# Minibinder design against avian MRP-126

Target, protein MRP-126 from birds: MSKGCQTQGPLSELEKAIDVIIDVFHQYSRREGDKDTLTRKELKLLIEKQLANYLKHVKNQVSIDQIFKDLDNNKDQQLSFGEVMLLIIRVTVATHEHLHFCEDHQQQHQHQHQHQHNH

Starting minibinder: SNYMRALQLEMISELAKALPYMDSEEAKRILREAEEMVNGPMSKEDEWRVMLMLLKVVALILKDIHQ

All structures and binding outcomes here are predictions from modeled interfaces, not measurements.

## The binder's loop and its neighbors

Trial 1 introduced K17E + Y21W, and the variant ranked far worse than the starting design. The binder's loop residue Y21 had rested against target H96, E97 and H100, with a backbone hydrogen bond to H100, while K17 on helix 1 had grazed target V93 and E97. No reliable pose emerged for the variant. A glutamate near E97 might have been repelled, or the larger tryptophan might have fitted poorly.

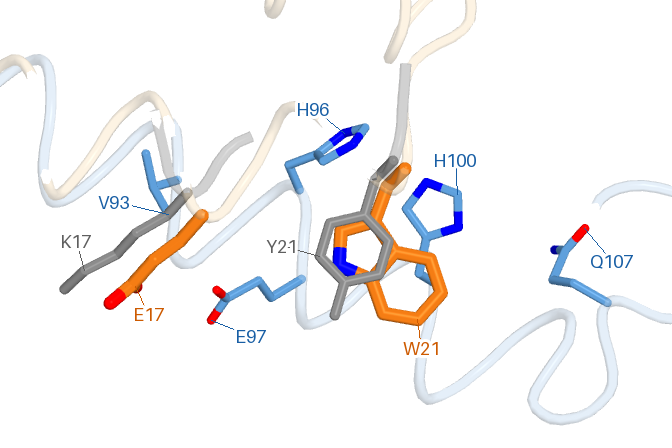
Y21W + K17E near target V93, H96, E97 and H100, with old side chains gray, new ones orange and target residues blue. The close-ups each come from a single predicted structure, whose polar contacts are dashed; the text follows the consensus of the predictions, so the two can differ.

Trial 2, M4E + Y21R + S24D + D64Y, scored below the starting design, still the running best. Binder M4 and S24 had made no stable target contacts, but D64 on helix 3 had hydrogen-bonded to target H96 and H100. A bulky tyrosine could hardly mimic that small carboxylate, though with four mutations and an uncertain pose, the cause stayed open.

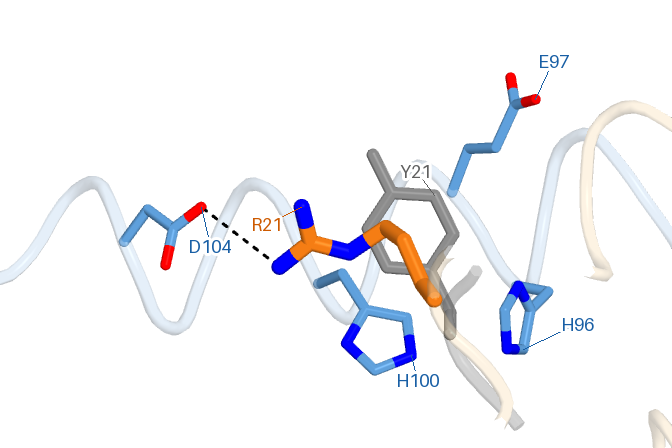
Y21R beside target H96, E97, H100 and D104.

In trial 3, L9R + Y21R + M51N + A59V improved predicted binding and became the running best. Binder R21 gave up the tyrosine's contacts with target H96 and E97, kept those with H100 and added a salt bridge to D104. On helix 3, V59 reached target A17 as well as L14, plausibly filling space that alanine had left. N51 lay against target M85 as methionine had, and position 9 stayed off the interface. No single mutation could be credited, but Y21R alone now seemed an unlikely explanation for trial 2.

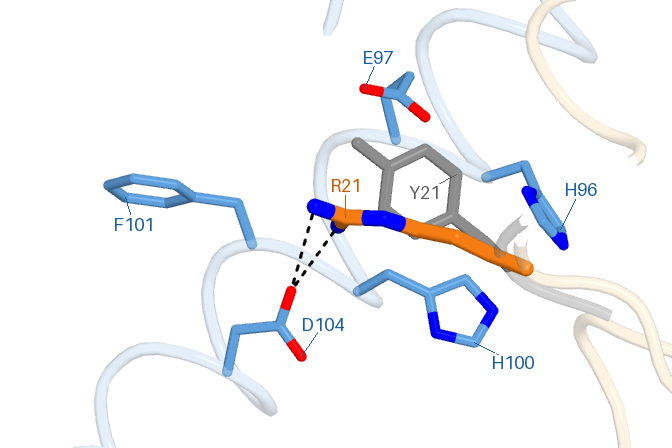
Y21R among target H96, E97, H100, F101 and D104.

Trial 4 tested R21E + K63R and left predicted binding essentially unchanged, so neither was kept. Binder E21 still leaned on target H100 but lost the backbone hydrogen bond and the salt bridge to D104. Binder K63 had paired with target E13, whereas R63 only brushed L14. Losing both salt bridges at no clear cost suggested that neither was essential, perhaps because water competes well for exposed charges.

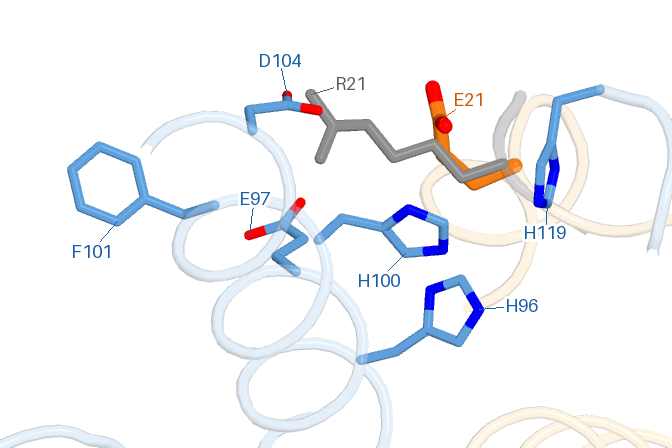
R21E near target H96, H100, F101 and D104.

## Helices 1 and 3 across the hydrophobic surface

With E14N + M22K + L55M + K63Y, trial 5 was far less likely to bind, by the model, than the running best. Binder L55 had nestled among target I18, I21, F81 and M85, a cluster that may have suited branched leucine better than flexible methionine. Binder E14 had touched target R90, M22 had skimmed H96, and K63 had bridged to E13. The variant had no dependable pose to show which change mattered.

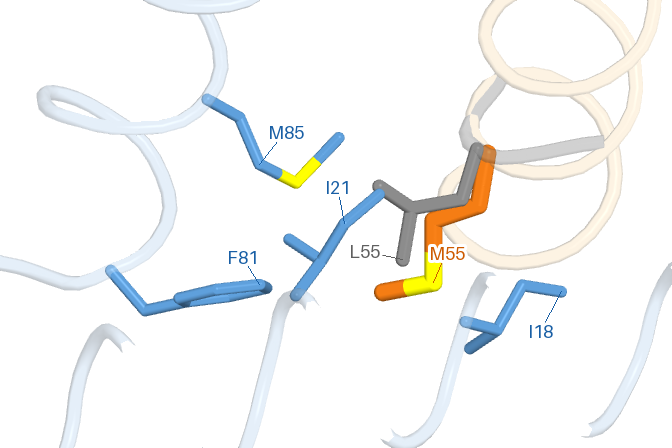
L55M, overlaid on the earlier design's pose, with target I18, I21, F81 and M85.

Trial 6, K17R + L62I, ranked better, and both mutations were carried forward. Binder K17 had only just reached target V93, but R17 formed a salt bridge with E97, probably helped by arginine's reach and broad charged tip. This also fitted the possibility of repulsion in trial 1. Binder I62 kept leucine's contact with target T92 and lost the one with Y54, so the contacts showed no obvious benefit there.

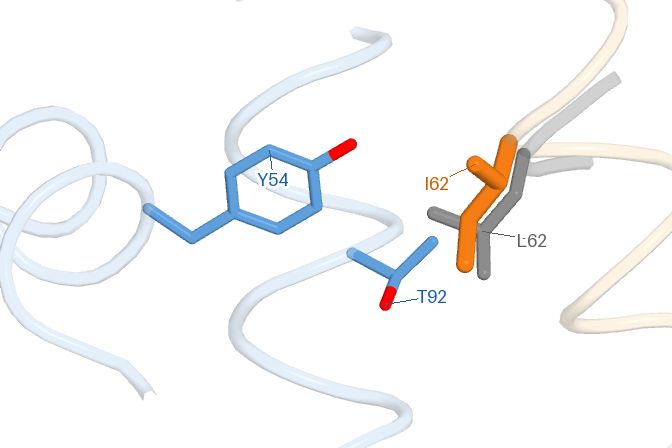
L62I next to target Y54 and T92.

The mutations of trial 7, R17K + A18Q + L55H + I61N, were predicted to weaken binding sharply. The model could not place this variant with confidence. In the running best, binder L55 had sat in the target's I18 and M85 cluster, I61 against T92 and H96, and little A18 against H96. Burying polar replacements would cost favorable interactions with water, and glutamine might also have been too large. Lysine at binder position 17 had been tolerated earlier, so that reversal seemed unlikely to explain the whole drop.

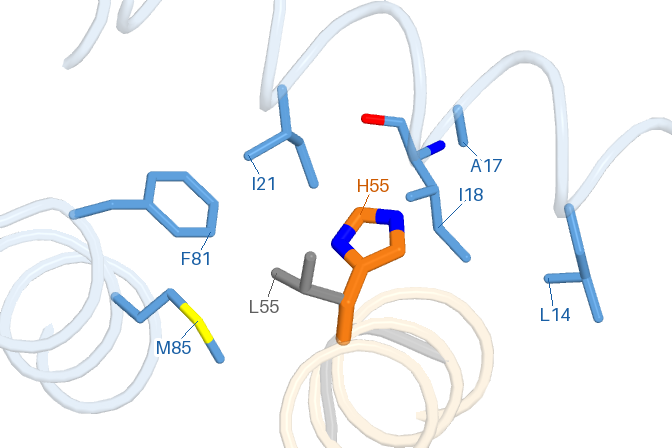
L55H, placed on the earlier design's pose, amid target I18, I21, F81 and M85.

Trial 8 combined L7N + E10K + E14L + N51H and scored far below the running best, with no trustworthy pose. Binder L7 had covered target G82, E83 and L86, and E10 had touched L86 while forming a salt bridge with R90. Binder E14 had also met R90, and N51 had met M85. Asparagine was probably a poor substitute for leucine's nonpolar packing, and two acids near R90 were removed at once, but these effects could not be separated.

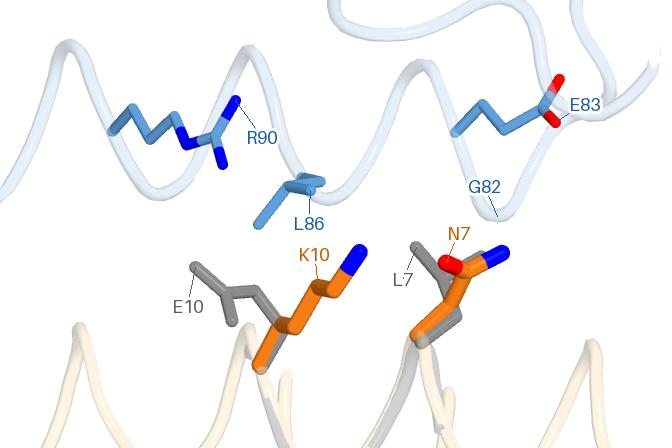
L7N + E10K, superimposed on the earlier design's pose, by target G82, E83, L86 and R90.

For M11L + V59M in trial 9, predicted binding was greatly reduced, and the pose was again unresolved. Binder M11 had stretched across target G82, M85, L86 and I89, while V59 had fitted against L14 and A17. Both replacements were hydrophobic, which pointed toward shape: leucine branches where methionine is slim, and methionine extends well beyond valine. Either might have spoiled a close fit.

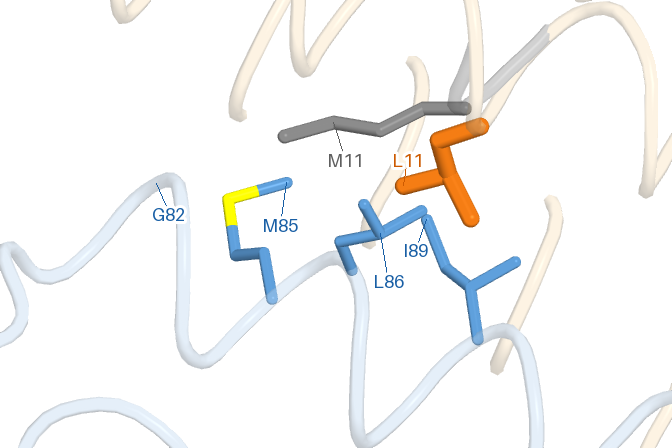
M11L, set onto the earlier design's pose, facing target G82, M85, L86 and I89.

Trial 10, L55F + K56P, ranked much worse and yielded no convincing pose. Phenylalanine might have crowded the target cluster of I18, I21, F81 and M85 that had held binder L55. Proline replaced a lysine that had touched target L14, and because it lacks a backbone NH, it could also have disrupted helix 3. That hazard made the result weak evidence against phenylalanine itself.

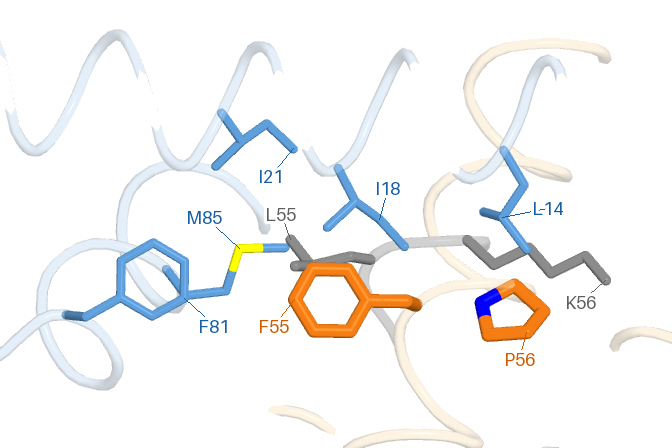
L55F + K56P with target L14, I18, I21, F81 and M85.

## The helix ends and the surrounding contacts

In trial 11, Y3F + D64Y made the binder much less likely to bind, by the model. Binder Y3 had lain against target N73 and E83 and hydrogen-bonded to E83, and phenylalanine lacks its hydroxyl. Across the interface, binder D64 had hydrogen-bonded to target H96. No pose was well supported, so the loss of those bonds remained an inference. D64Y had now appeared in two lower-ranking variants, though never alone.

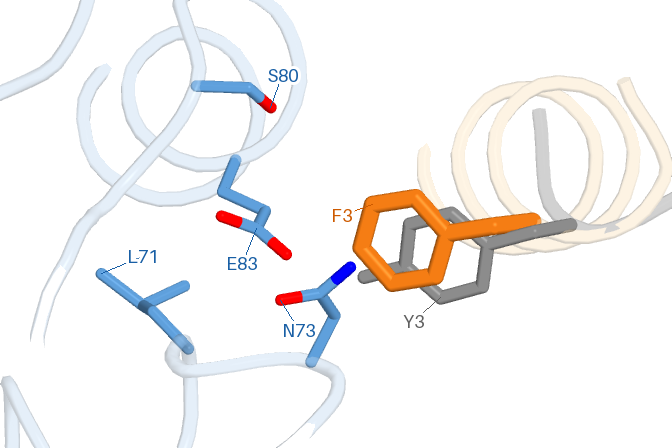
Y3F, mapped onto the earlier design's pose, near target L71, N73, S80 and E83.

Trial 12 made I62L + I65L, which scored below the running best. Binder L62 touched target T92 just as isoleucine had. L65 kept target H96 and L99 but lost T95, and neighboring binder D64 no longer packed against H96. The two amino acids are isomers, so isoleucine's branch near the backbone may have suited this end of helix 3 better. Reversing L62I could also have contributed.

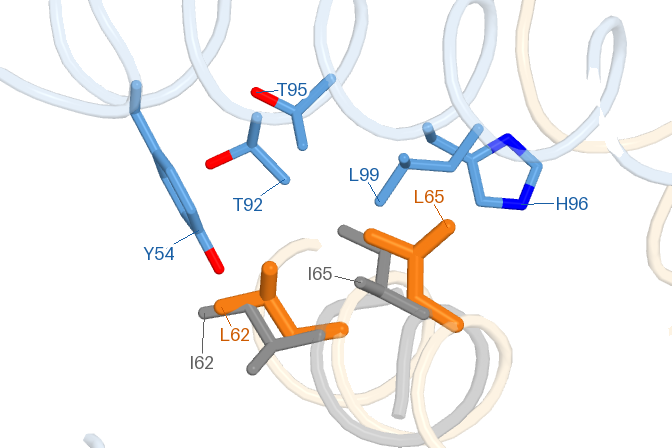
I65L + I62L against target Y54, T92, T95, H96 and L99.

Predicted binding improved in trial 13 with L52K + K63H, giving a new running best. Binder K52 only grazed target I18, as leucine had, and H63 lost lysine's salt bridge to target E13 without finding another stable partner. Elsewhere, binder E14 gained contact with target I89. The mutated residues' own contacts did not explain the improvement, although the result agreed with trial 4 that the E13 bridge was dispensable.

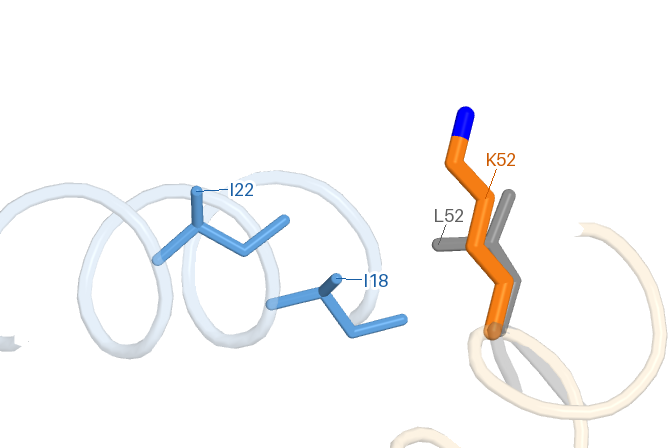
L52K beside target I18 and I22.

Trial 14, E10R + R21N + K52Y + I62V, ranked about level with the running best and was not adopted. Binder R10 kept its contact with target L86 and hydrogen-bonded to N73, but put a positive charge near R90 in place of a salt bridge. N21 retained only packing against target H100, Y52 settled onto target I18, and V62 lightly touched target Y54 and T92. Binder E14 lost its contacts with I89 and R90. Gains may have offset losses, and a positive charge at binder position 10 now seemed insufficient to explain trial 8.

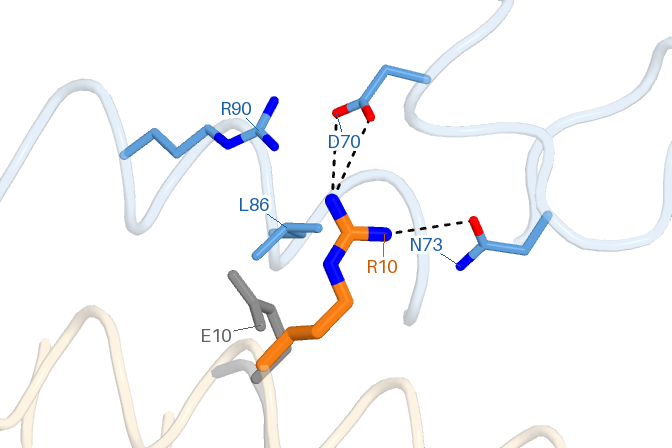
E10R among target D70, N73, L86 and R90.

Y3N + M11W, in trial 15, was predicted to weaken binding greatly. Binder N3 kept none of the tyrosine's contacts with target N73, N74 and E83. W11 touched the same target residues as methionine and even added a hydrogen bond to the G82 backbone. However, binder L7 lost target L86, N51 lost M85, and L55 lost I21. The large ring may have propped the surfaces apart, or the missing tyrosine may have let the binder shift.

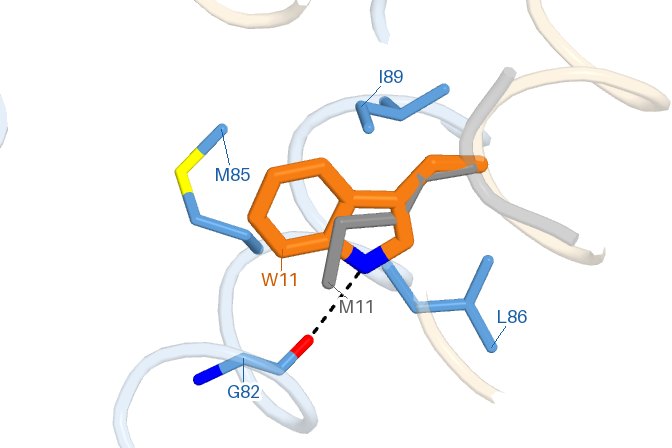
M11W over target G82, M85, L86 and I89.

Trial 16 introduced R21H + V58H and scored far below the running best, without a credible pose. Binder R21 had engaged target H100 and D104, while V58 had packed against I89 and T92. Since variants with glutamate or asparagine at position 21 had held their rank, the likelier cause was a larger, polar histidine in valine's place, although neither mutation was tested alone.

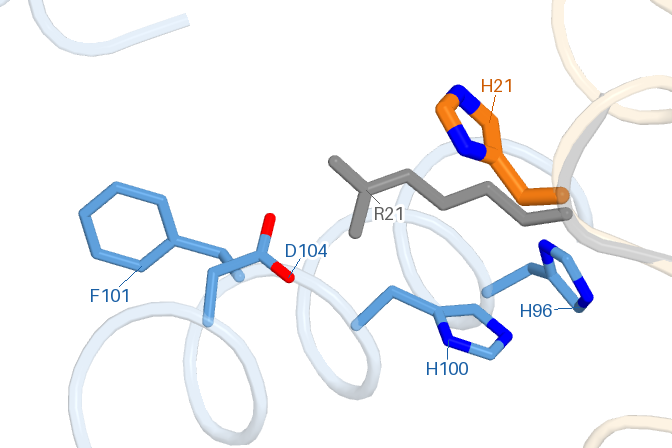
R21H, laid over the earlier design's pose, near target H96, H100, F101 and D104.

## What MRP-126 wants from a binder

The best design came from trial 13 and carried L9R + K17R + Y21R + M51N + L52K + A59V + L62I + K63H. It ranked far better than the start, with a confidently predicted interface.

Its sequence: SNYMRALQREMISELARALPRMDSEEAKRILREAEEMVNGPMSKEDEWRVNKMLLKVVVLIIHDIHQ

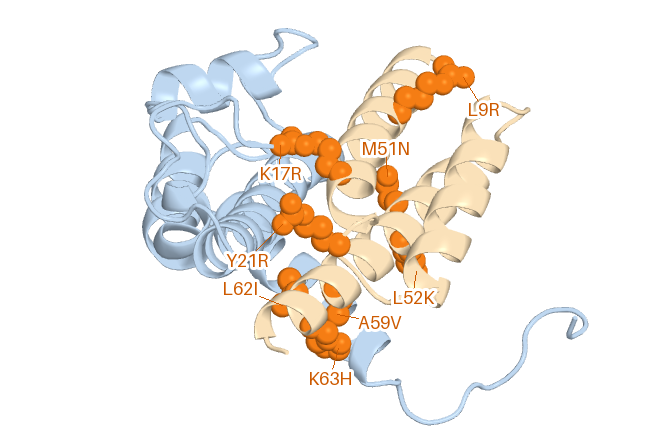
The whole final complex, with the target pale blue, the binder pale orange and side chains that differ from the start as orange spheres.

The predictions favored a closely fitted nonpolar core, though mutations always came in groups and individual preferences remained inferences. On helix 1, binder L7, M11 and L15 covered the target's G82, M85, L86 and I89 surface. On helix 3, W48 and L55 met the target cluster around I18, I22 and F81, V59 met L14 and A17, and V58, I61, I62 and I65 followed the surface from I89 to L99. Slim methionine at 11, leucine at 55 and branched aliphatic side chains from 58 onward were the favored shapes.

Around that core, the predictions favored binder tyrosine at 3 for target E83, arginine at 17 for E97, and aspartate at 64 for H96. Binder E10 and E14 lay by target R90, and R21 by H100 and D104, but positions 10, 21, 52 and 63 appeared more forgiving. The changes to avoid, by the model, were polar or bulkier residues in the core, proline within helix 3, and losing the hydrogen-bonding side chains at binder positions 3 and 64.